An exposed protein surface that mixes small hydrophobic groups with acidic side chains poses a double problem: a binder must shield the nonpolar parts from water without leaving nearby charges short of partners. The site here, on a DUF1269 domain-containing protein from Deinococcus, is such a surface, built from helices and loops. Every structure and binding effect described is computed rather than measured.

Target sequence: MAQPALTRASRATVAVIGPRALLSEPLVAAPLRAALDDLGLHGVFSHELPVADVLKRAERMEQPRATAGDRELFGAVSLLGGKGAVKGFVFVSGARDGATASALSRLAERQHKPTLLLSVDGQVDFPELAAFRDRVTLGGAARPAPGGVDSAEGEGA

Starting binder sequence: METLREIGERIAEALLEKFPRRRAERIVRYAKEGAEAKLRENPTPEYKYQYDIVLEIEREFARRFA

The binder is a 66-residue, three-helix minibinder. Its second helix lies along the target, with Y30 against a target helix, R23 and R26 paired with target D38, and A31 and A35 against target P26. Binder I11 meets target L27, while L15 and F19 reach target V124. Each step makes substitutions in the binder and is compared with the baseline, the best design so far.

The first step, Y30→M, ranks far lower. The tyrosine lies across target A30, R33, A34 and D37 and hydrogen-bonds to D37; with methionine, the binder cannot be placed reliably. A flexible thioether probably replaces neither the broad ring nor its hydroxyl.

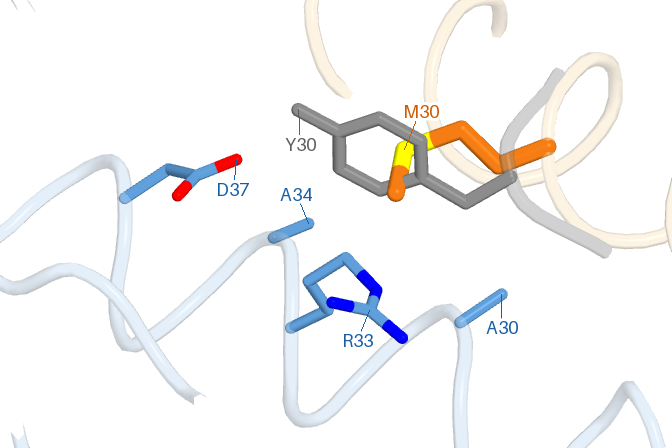
Y30→M beside target A30, R33, A34 and D37, with the old side chain gray, the new one orange and target residues blue. Throughout, dashed lines are the polar contacts of just the one model drawn; the description keeps to bonds found in a majority of the models.

I27→P/A35→P is predicted to diminish binding severely. In the baseline, I27 covers target A30, P31 and A34, and binder A35 meets target P26, but the variant has no dependable binding geometry. Proline lacks a backbone amide hydrogen, so two of them may well distort the second helix.

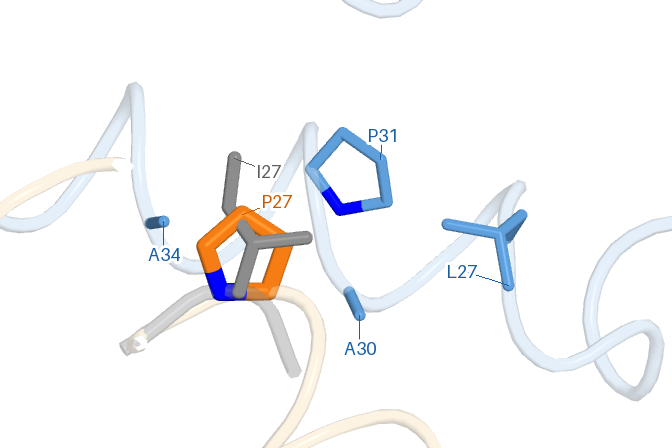
I27→P, overlaid on the baseline pose, with target L27, A30, P31 and A34.

With A35→V alone, computed binding goes down sharply. Valine still touches target P26, as alanine does, so no lost contact explains the drop. Its branched side chain may crowd the proline ring, and it also suits a helix less well.

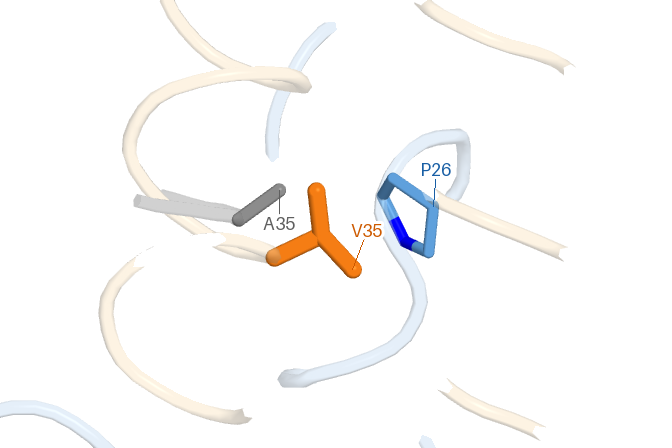
A35→V next to target P26.

Y30→L/A37→R ranks much lower, and its placement is uncertain. Leucine cannot make the tyrosine's hydrogen bond to target D37, while binder A37 has no regular target contact to lose. That points toward position 30, although the arginine could also contribute.

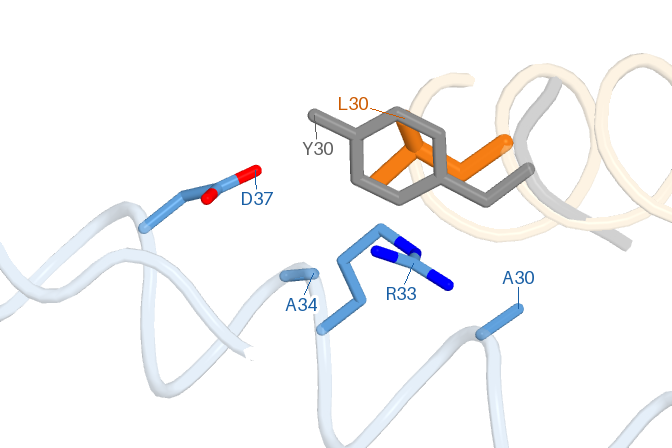
Y30→L with target A30, R33, A34 and D37.

Next comes G8→A/A31→I, for which computed binding falls steeply. Binder G8 lies outside the interface and A31 rests against target P26; the variant yields no trustworthy complex. Both substitutions add bulk, which could disturb the binder's own fold or its approach to the target.

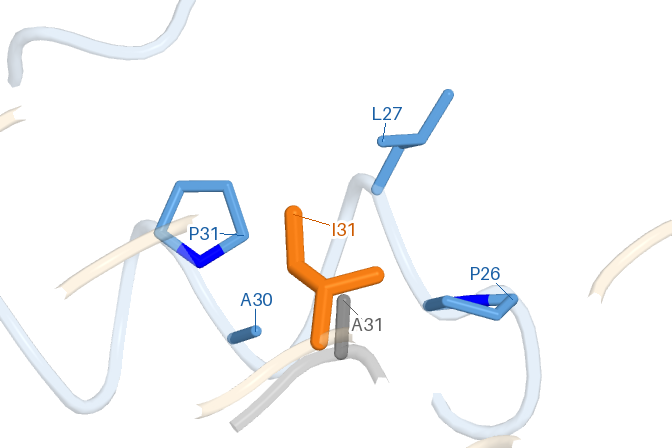
A31→I with target P26, L27, A30 and P31.

Q50→E is predicted to boost binding, and it becomes the baseline. This third-helix position touches target P26 with either side chain, and binder V54 loses its contact with that proline. Glutamate keeps roughly the shape of glutamine while adding a negative charge, but no new salt bridge to the target appears, so the contacts leave the gain unexplained.

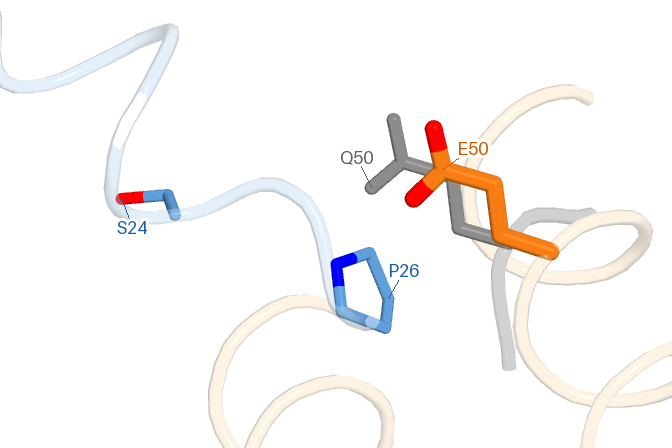
Q50→E near target S24 and P26.

Built on the E50 design, Y30→L/A35→Y ranks far lower. No reliable arrangement of the two chains emerges. The pair removes the hydroxyl that bonds to target D37 and puts a large ring where a methyl group meets target P26. A tyrosine at 35 evidently does not compensate for losing the one at 30.

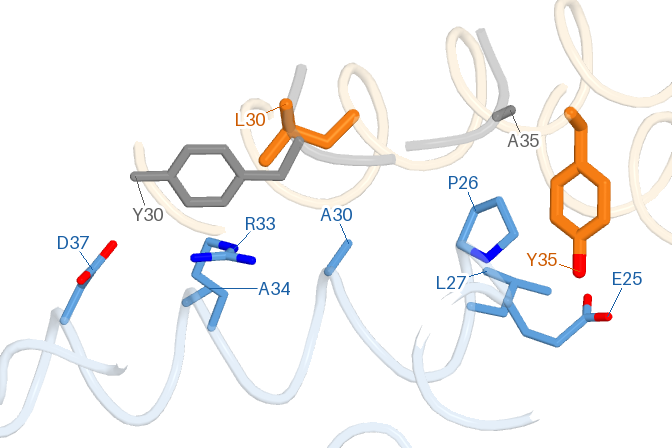
Y30→L/A35→Y with target E25, P26, L27, A30, R33, A34 and D37.

For A35→V/I57→E, computed binding again goes down a long way, and the binder's position is unresolved. Valine at 35 has already proved costly alone. Binder I57 only grazes target L27, but a carboxylate beside that leucine could add a penalty for shedding water.

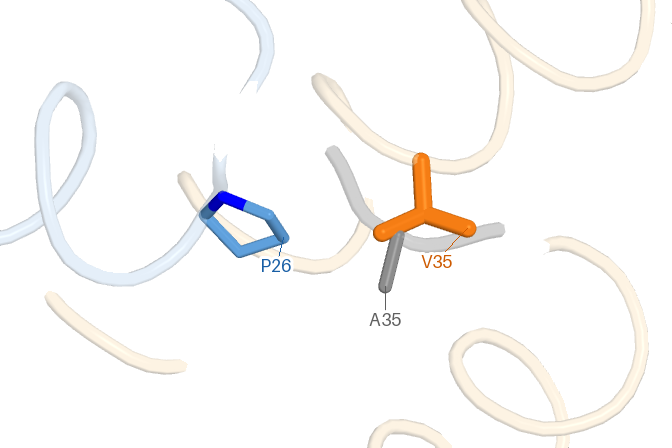
A35→V beside target P26.

F19→V/F65→L ranks higher, and both substitutions are carried forward. In the binder's loop, valine keeps phenylalanine's contacts with target V124 and D125, whereas position 65 stays clear of the target. Binder R23 gains a salt bridge to D125 and I57 settles against target L27, though E50 leaves P26. The smaller loop residue may give the arginine room, but neither substitution is tested separately.

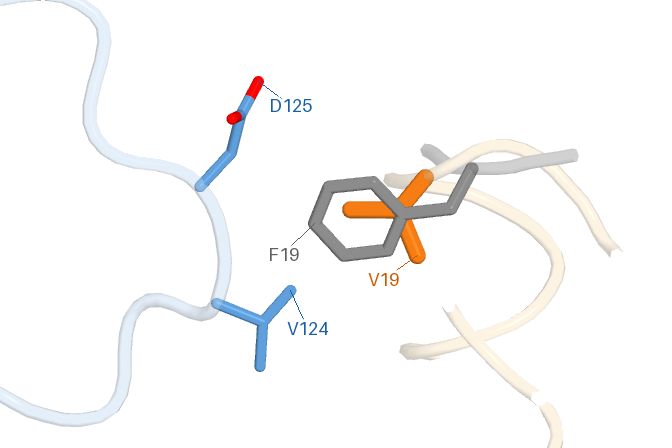
F19→V with target V124 and D125.

I11→M/A35→I is predicted to diminish binding. Methionine gives up the contact I11 makes with target L27, while isoleucine at 35 still meets P26. Binder I57 also loses L27, I27 loses target A30, and E50 comes close to the like-charged target E25. Together these changes suggest a shifted fit that leaves the leucine less covered.

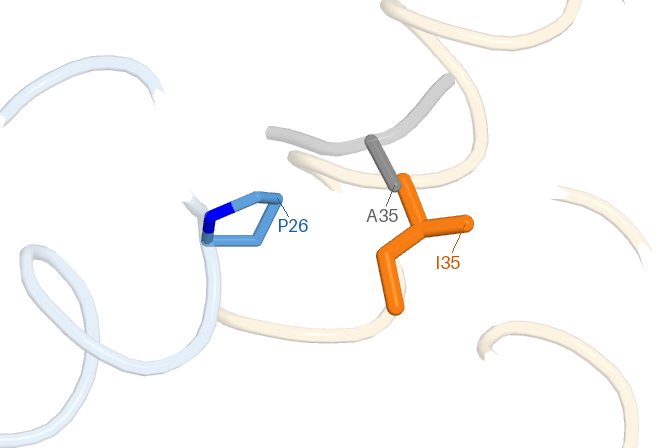
A35→I against target P26.

With R23→F/Y30→N, the design ranks much lower and has no well-defined docking. Phenylalanine cannot reproduce the arginine's salt bridges to target D38 and D125. Asparagine can donate hydrogen bonds, but is probably too short to stand in for tyrosine at target D37. Either loss could account for the result.

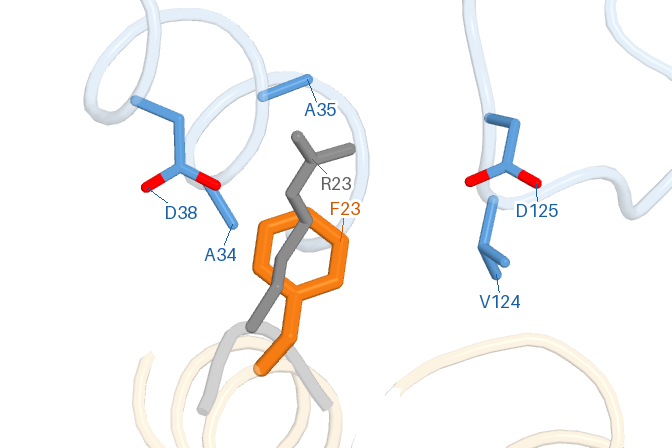
R23→F with target A34, A35, D38, V124 and D125.

Computed binding goes down heavily with A31→L/I57→E. Leucine reaches target L27 and A30 as well as the P26 that alanine touches, yet glutamate at 57 drops the contact with L27, and binder A35 parts from P26. Touching more residues need not mean a better fit: the leucine may wedge the surfaces apart, and the new charge may be poorly accommodated.

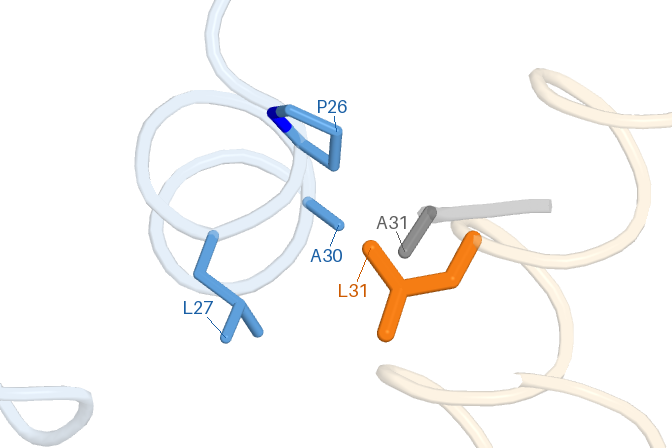
A31→L with target P26, L27 and A30.

A14→I/F61→V is predicted to boost binding and gives a new baseline. Neither original residue contacts the target consistently. Isoleucine now brushes target V124, valine at 61 remains off the interface, and binder E50 returns to target P26. These modest changes explain little, and the benefit may come partly from how the binder's own helices fit together.

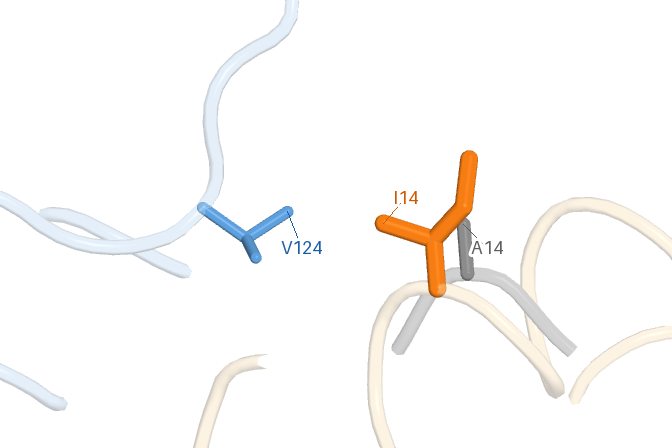
A14→I near target V124.

I27→L/Y30→S ranks far below that baseline, with no credible bound arrangement. Leucine changes the branching of the side chain that covers target A30 and P31. Serine retains a hydroxyl but lacks the ring that spans the target helix and carries the hydroxyl to D37. The latter looks the bigger loss, though the two effects cannot be separated.

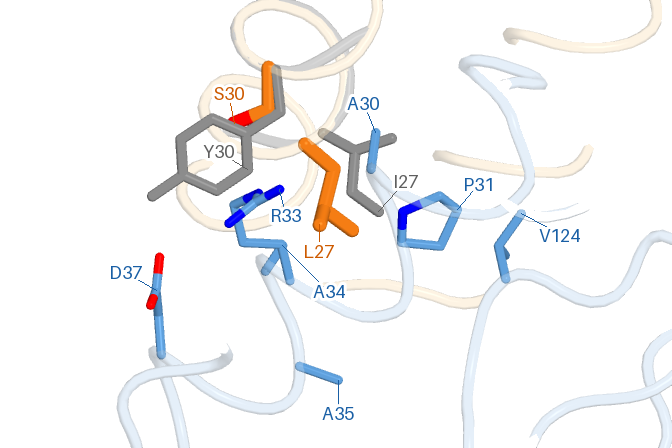
I27→L/Y30→S, overlaid on the baseline pose, with target A30, P31, R33, A34, A35, D37 and V124.

Under A31→V/K38→R, computed binding goes down. Valine adds target L27 and A30 to alanine's contact with P26. Arginine preserves the lysine's hydrogen bond to the backbone of target S24, but leans on P26 instead of S24. Meanwhile three binder contacts disappear: I27 with target A30, E50 with P26 and I57 with L27. Extra bulk around the proline seems to displace its neighbors.

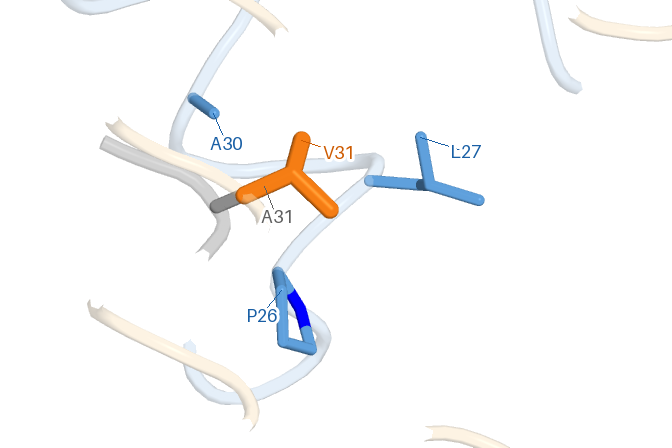
A31→V with target P26, L27 and A30.

E50→Y ranks lower. Tyrosine touches target P26 just as glutamate does, but binder A31 and A35 both lose that proline, and K38 loses its hydrogen bond to target S24. An aromatic ring often pairs well with proline; here it appears to push the target loop away from the second helix.

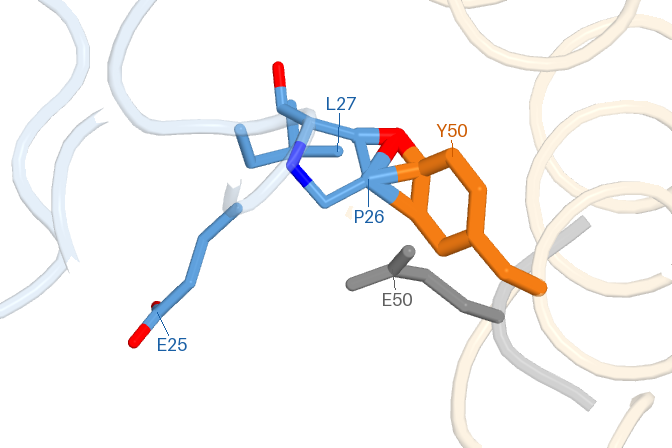
E50→Y with target E25, P26 and L27.

R23→H is predicted to diminish binding. Arginine lies against target A34, A35 and D38 and forms salt bridges to D38 and D125. Histidine keeps contact with A34 and hydrogen-bonds to D38, but makes neither salt bridge, and binder V19 loses target D125. Being shorter and mostly uncharged, it probably cannot link the two aspartates.

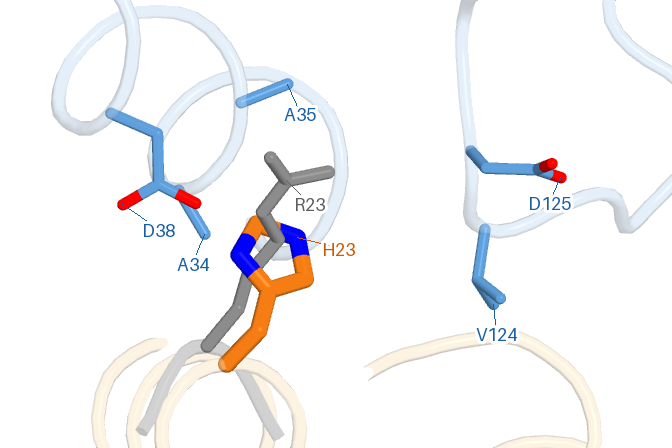
R23→H with target A34, A35, D38, V124 and D125.

The best design overall carries A14→I/F19→V/Q50→E/F61→V/F65→L. It ranks far higher than the starting binder, and its interface is modelled with confidence.

Final binder sequence: METLREIGERIAEILLEKVPRRRAERIVRYAKEGAEAKLRENPTPEYKYEYDIVLEIEREVARRLA

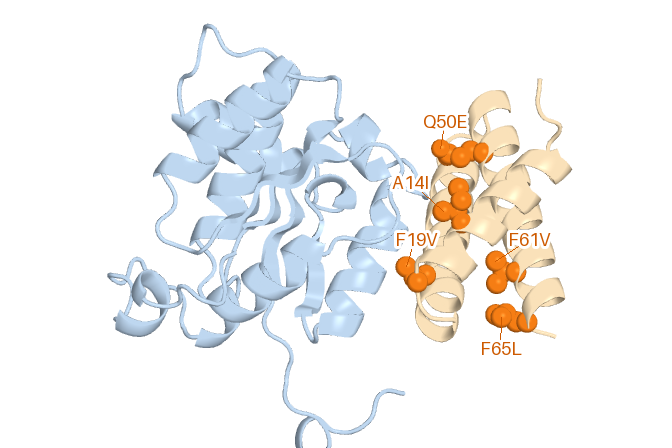
The final complex, with the target pale blue, the binder pale orange and side chains that differ from the start as orange spheres.

Against the target helix, the predictions favor tyrosine at binder position 30, covering the surface and bonding to target D37, with I27 over target A30 and P31. Every variant lacking that tyrosine ranks far lower, although only methionine is tried alone. The acidic patch calls for long, positive side chains: binder R23 bridging target D38 and D125, supported by R26, which is never varied.

Around target P26, the predictions favor alanines at binder positions 31 and 35, glutamate over glutamine or tyrosine at 50, and K38 bonded to the backbone of target S24. Hydrophobic I57 meets target L27, while binder L15, K18 and V19 gather around target V124. The changes to avoid are added bulk facing P26, prolines in the second helix, an acidic residue at 57 and loss of the positive charge at 23, bearing in mind that the evidence on prolines and on positions 31 and 57 comes only from paired substitutions.